# A nanobody against a PemK/MazF family toxin

The surface this nanobody covers is a patchwork of strands, loops and a little helix, mixing nonpolar side chains with charged ones. It belongs to a type II toxin-antitoxin system PemK/MazF family toxin from Acidocella.

Target sequence: MGFKRWDIVRIPYPAGEKPAREHRPALVIVAGEIFKNHGLLWVLMITSVKNRGWPGDIEVGDMMAAGLGVPSVVRTAKMMTVEGREAEVIGALLGAARRQVSEQVFANMGLTGVTGPAG

Starting binder sequence: EVQLLESGGGEVQPGGSLRLSCAASGFTISDYFMSWYRQAPGKQREWVSTILPDGATFYAESVKGRFTISRDNAKNTLYLQMSSLRAEDTAVYYCAKALDPDESRIFPDNQYWGQGTLVTVKP

All structures and binding effects here are computed, not measured. Numbering is sequential along each chain, with no antibody scheme. Each round edits the baseline, the best design so far. Edited residues are the binder's, and the residues they touch are the target's.

## Around the target's Val70

The binder's Phe33 rests on Ser48, Lys50 and Val70, and its Thr50 on Pro71. Does Phe33Trp/Thr50Leu improve binding?

Prediction: No, it makes binding worse. The variant cannot be placed reliably, so its contacts are unknown. Either larger side chain may crowd the interface.

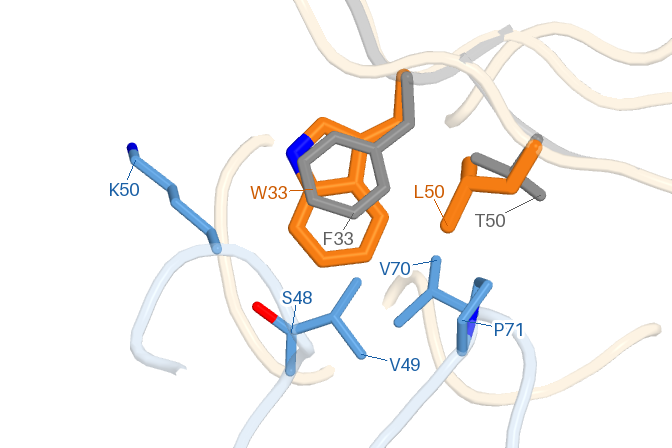
Phe33Trp/Thr50Leu laid onto the earlier pose near Ser48, Lys50, Val70 and Pro71, with old side chains gray, new ones orange and target residues blue. Only one of the repeated predictions is pictured each time, with dashes for its possible hydrogen bonds; the text follows the consensus of the predictions, so the two can differ.

Ala98, in CDR3, makes no lasting contact. Does Ala98Leu favour binding or disfavour it?

Prediction: It favours binding and joins the baseline. Leucine reaches Val70, probably filling a nonpolar gap that alanine leaves open.

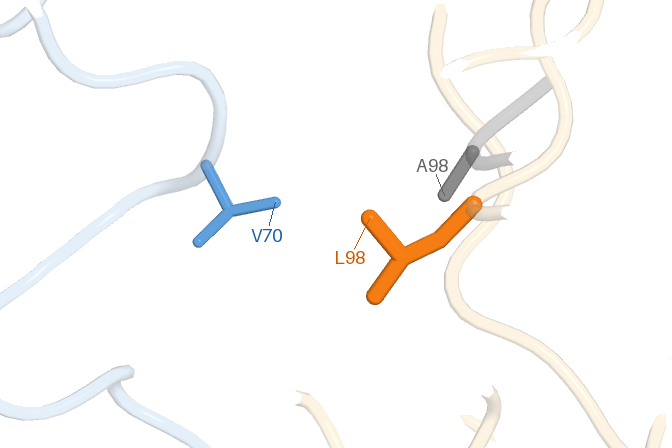
Ala98Leu beside the target's Val70.

Ile106 lies against Pro25, Thr47 and Val70, and both its backbone and the binder's Gln111 hydrogen-bond to the backbone of Gly69. Does Ile106Asp/Gln111Leu bring about stronger binding than the baseline's?

Prediction: No, binding weakens. Asp106 forms a salt bridge with Arg10, Leu111 finds no steady partner, and the pose shifts. The binder's Phe107 leaves Arg10, His23 and Arg24 for Met64. A charge probably suits isoleucine's largely nonpolar site poorly, though either edit could contribute.

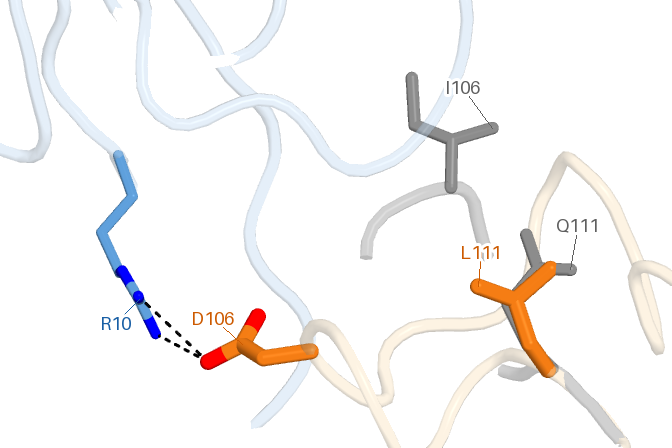
Ile106Asp/Gln111Leu near the target's Arg10, with the old binder laid onto the new pose.

## The CDR2 edge

Leu52 touches Val49 and Lys50. Does Leu52Ile give better affinity than the baseline has?

Prediction: Yes, better affinity, and the edit is kept. Isoleucine touches only Val49, so the contacts do not explain the gain.

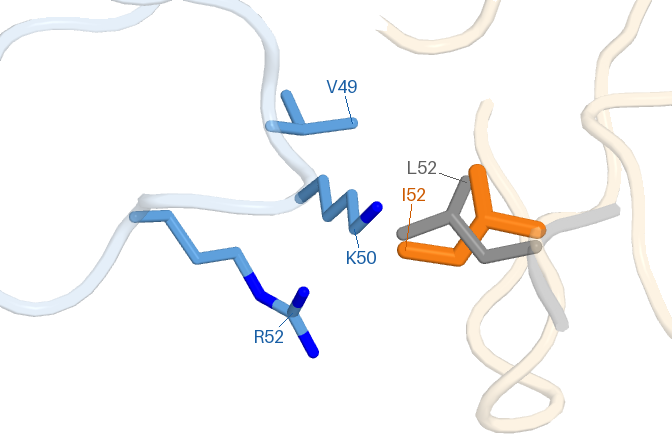
Leu52Ile with the target's Val49, Lys50 and Arg52.

Asp54 forms a salt bridge with Arg52. Is it correct to say that Asp54Glu outperforms the baseline in binding?

Prediction: No, it underperforms by far. Glutamate loses the bridge and only grazes Lys50, and the binder's Glu103 loses its bridge to Arg24. The charge is unchanged, so the extra length may be the problem.

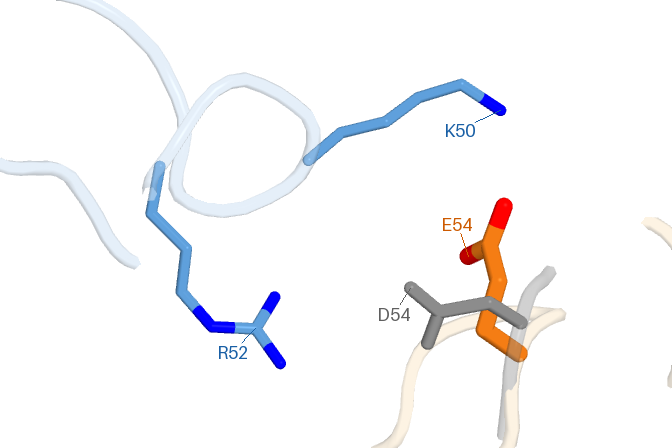
Asp54Glu with the target's Lys50 and Arg52.

## CDR3 along the target's Gly67 to Val70 loop

Pro108 sits against Gly67, Leu68 and Gly69. Is Pro108Leu likely to make the binder stickier?

Prediction: Yes, likely stickier, and it enters the baseline. Leucine keeps those neighbours, reaches Met64 and makes a backbone hydrogen bond with Gly67, plausibly using the amide hydrogen that proline lacks. Elsewhere, the binder's Asp109 gains a salt bridge to Arg10, while its Asp54 and Glu103 lose theirs.

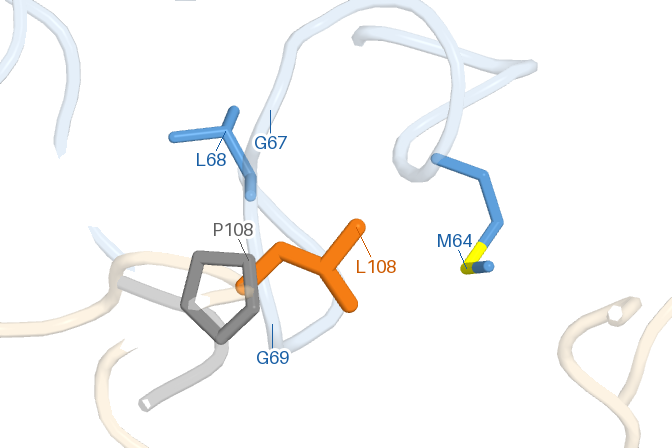
Pro108Leu with the target's Met64, Gly67, Leu68 and Gly69.

Leu108 now spans Met64 and that loop. Does Leu108Gly improve binding?

Prediction: No, it makes binding far worse. Glycine holds no stable contact, and nearby interactions rearrange. It too has an amide hydrogen, which suggests that a side chain is needed to seat this segment.

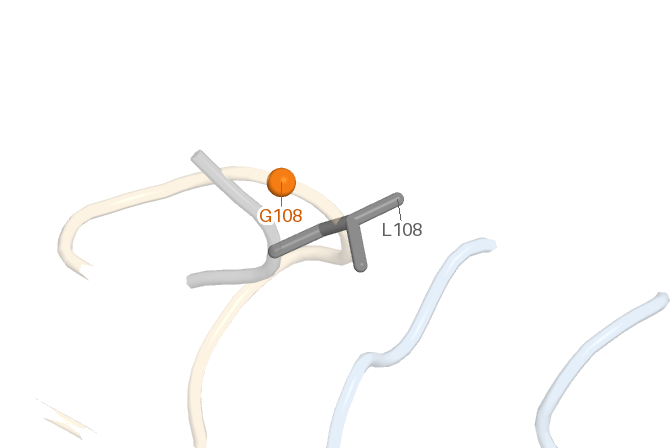
Leu108Gly, with the old binder laid onto the new pose.

Leu98 leans on Val70. Does Leu98Val favour binding or disfavour it?

Prediction: It disfavours binding. Valine only brushes Val70 and, like alanine, seems too short.

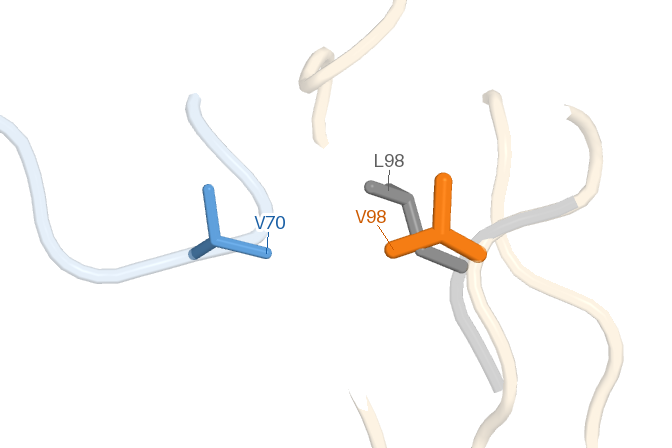
Leu98Val beside the target's Val70.

## The target's strands and neighbouring loops

Phe107 nestles among Arg10, His23, Arg24, Pro25 and Ile90, while Leu108 covers Met64 and Gly67 to Gly69. Does Phe107His/Leu108Ile bring about stronger binding?

Prediction: No, binding weakens greatly. Ile108 retains leucine's contacts, but His107 keeps only Ile90, and the binder's Asp109 loses its bridge to Arg10. The smaller, more polar ring is the likelier cause, although this round does not isolate it.

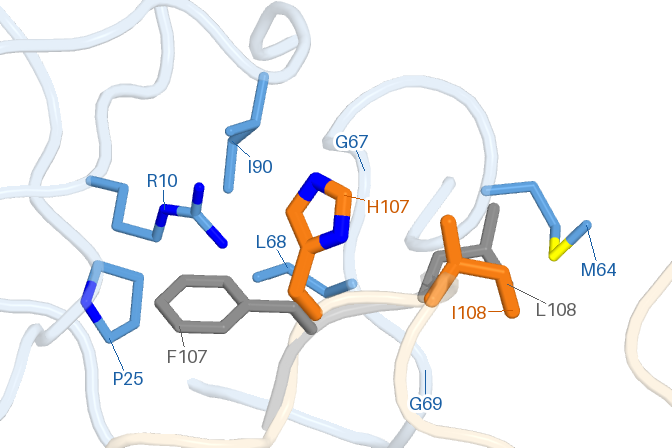
Phe107His/Leu108Ile with the target's Arg10, Pro25, Met64, Gly67 and Ile90.

Ile106 now contacts Pro25, Thr47, Ser48 and Val70, with its backbone bonded to Gly69. Does Ile106Pro give better affinity?

Prediction: No, about equal affinity, so isoleucine stays. Proline keeps only Pro25 and the backbone bond. Its rigidity may offset the lost packing.

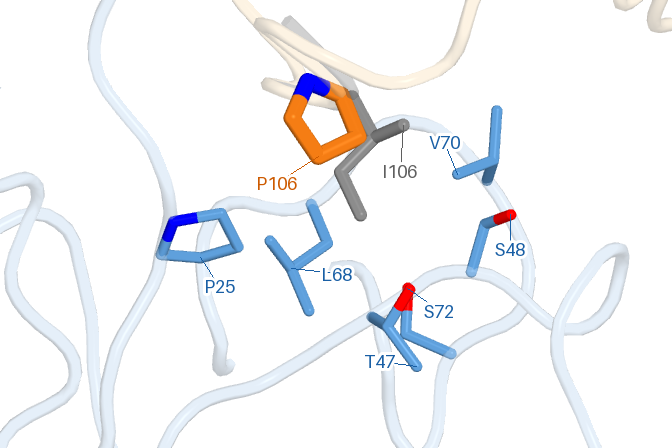
Ile106Pro with the target's Pro25, Thr47, Ser48 and Val70.

Phe58 lies over Val49, Arg52 and Pro71, and Phe107 occupies the strand site around Pro25. Is it correct to say that Phe58Ser/Phe107Thr outperforms the baseline?

Prediction: No, it underperforms by a wide margin. No dependable pose emerges. Trading both rings for small polar groups probably removes much buried surface, though each edit's share is unknown.

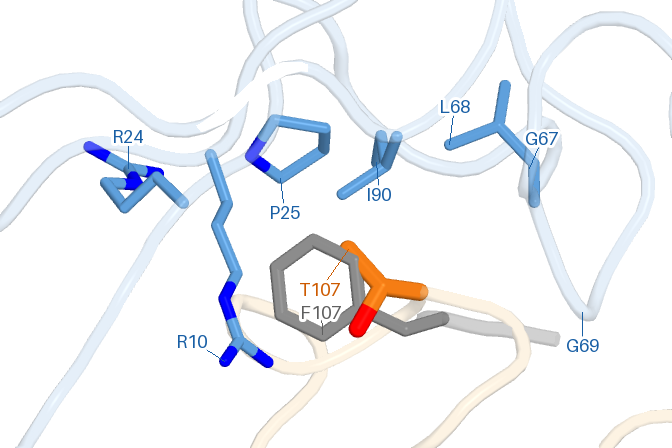
Phe107Thr with the target's Arg10, Arg24, Pro25 and Ile90.

With Phe58 still on Val49, Arg52 and Pro71, is Phe58Tyr likely to make the binder stickier?

Prediction: No, likely unchanged, and phenylalanine stays. Tyrosine keeps Val49 and Pro71 and hydrogen-bonds to Arg52. That bond may merely replace one to water.

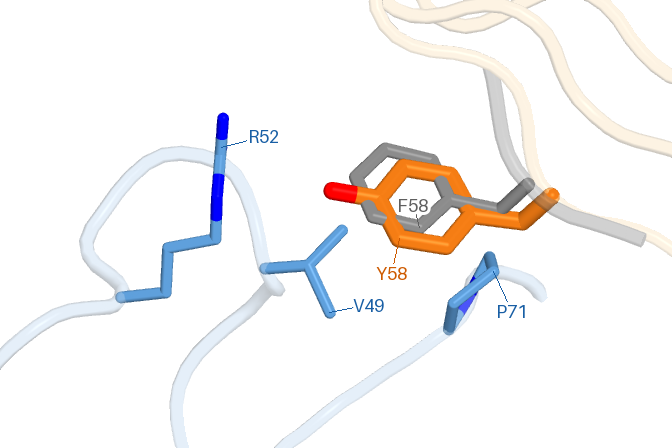
Phe58Tyr with the target's Val49, Arg52 and Pro71.

Thr50 touches Pro71, and Phe107 holds its site between Arg10, Pro25 and Ile90. Does Thr50Phe/Phe107Lys improve binding?

Prediction: No, it makes binding worse. Phe50 adds Met63, but Lys107 has no settled partner. The pose moves, and the binder's Tyr37 loses Met64 and Gly69. The target's arginines may repel lysine, or the new ring may displace the binder.

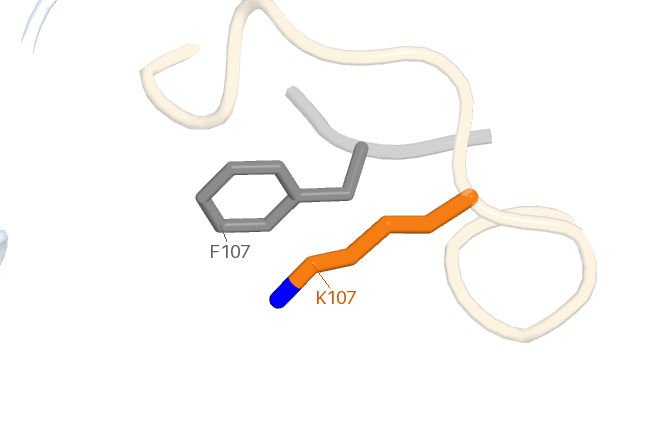
Phe107Lys, with the old binder laid onto the new pose.

## The nonpolar side chains of CDR3

Ile106 fits among Pro25, Thr47, Ser48 and Val70. Does Ile106Leu favour binding or disfavour it?

Prediction: It disfavours binding. Leucine keeps the same partners, though the binder's Glu103 loses a hydrogen bond to Thr47. The contacts explain little, but isoleucine and proline both restrict the backbone more than leucine does, which may matter here.

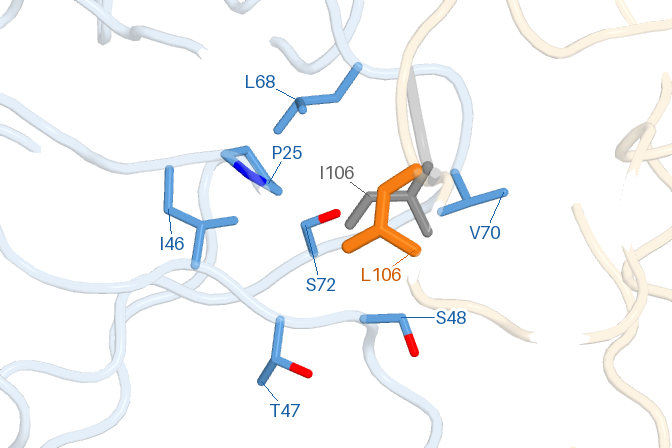
Ile106Leu with the target's Pro25, Thr47, Ser48 and Val70.

Leu98 has Val70 as its partner. Does Leu98Phe bring about stronger binding?

Prediction: No, binding weakens, even though the ring touches Gly69 as well as Val70. With alanine and valine apparently too short, phenylalanine may be too bulky or too flat.

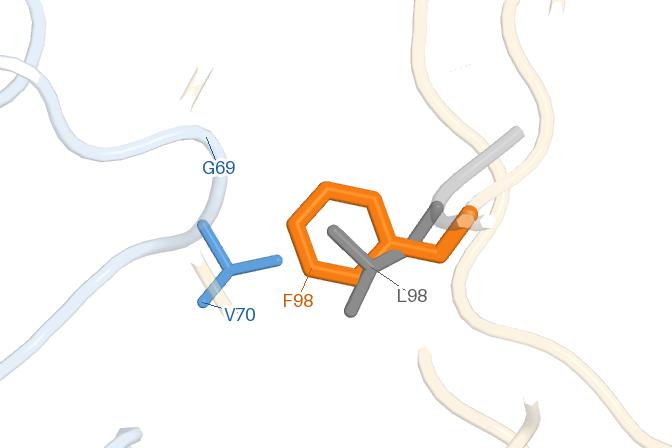
Leu98Phe with the target's Gly69 and Val70.

Phe107 contacts Arg10, His23, Arg24, Pro25 and Ile90. Does Phe107Leu give better affinity?

Prediction: No, far poorer affinity. Leucine keeps only Arg10 and Pro25. The binder's Leu108 also loses its packing against Gly67, and its Asp109 the bridge to Arg10. This lone edit suggests that being nonpolar is not enough, and that the site wants phenylalanine's broad ring.

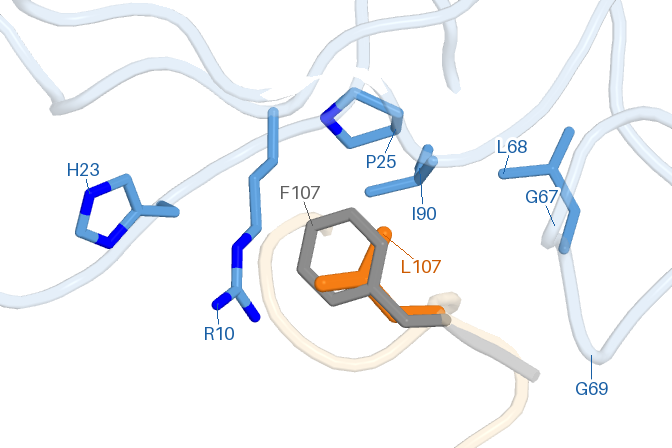
Phe107Leu with the target's Arg10, His23, Pro25 and Ile90.

Leu108 lies along Met64 and Gly67 to Gly69, and Gln111 now rests on Gly69. Is it correct to say that Leu108Tyr/Gln111Leu outperforms the baseline?

Prediction: Yes, it outperforms the baseline, and both edits are kept. Tyr108 retains Met64 and the backbone bond to Gly67 but gives up packing against the loop, while Leu111 sits on Gly69. An aromatic ring beside methionine may help, as may a less polar cover for Gly69, but neither edit can be credited alone.

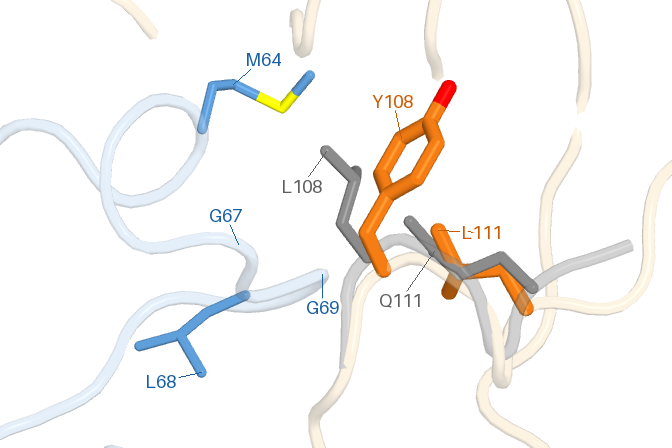
Leu108Tyr/Gln111Leu with the target's Met64, Gly67, Leu68 and Gly69.

## The whole interface

The best design carries Leu52Ile/Ala98Leu/Pro108Tyr/Gln111Leu. It has a confidently modelled interface and is predicted to bind far better than the start.

Final binder sequence: EVQLLESGGGEVQPGGSLRLSCAASGFTISDYFMSWYRQAPGKQREWVSTIIPDGATFYAESVKGRFTISRDNAKNTLYLQMSSLRAEDTAVYYCAKLLDPDESRIFYDNLYWGQGTLVTVKP

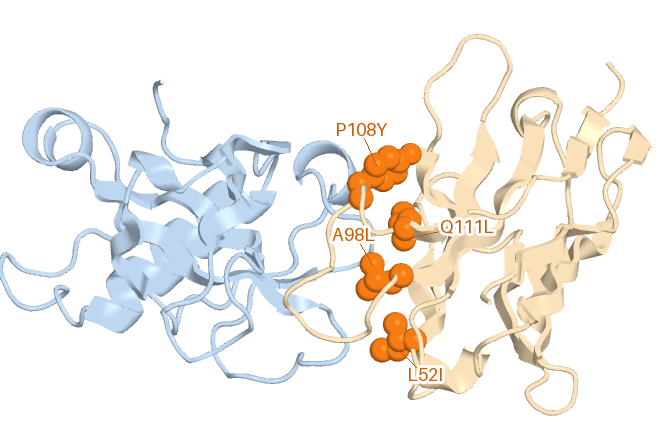
The final complex, with the target pale blue, the binder pale orange and side chains that differ from the start as orange spheres.

The predictions favour a binder anchored through CDR3. They want phenylalanine at 107 against the target's strands, and leucine at 98 to reach its Val70. At 106, isoleucine or proline does best, with the backbone bonded to the target's Gly69. Position 108 favours a sizeable side chain on the target's Met64 and a backbone bond to its Gly67, supplied by leucine or, better, by tyrosine paired with leucine at 111. In CDR2, the preferences are isoleucine at 52, aspartate over glutamate at 54, and either phenylalanine or tyrosine at 58.

The predictions argue against replacing the binder's Phe107, placing glycine or proline at 108, or making 98 smaller or larger than leucine. Extra bulk at 33 and 50 and a negative charge at 106 also look unhelpful, though these appear only in paired edits. Shape seems to matter enough on this surface that even leucine and isoleucine should not be treated as interchangeable.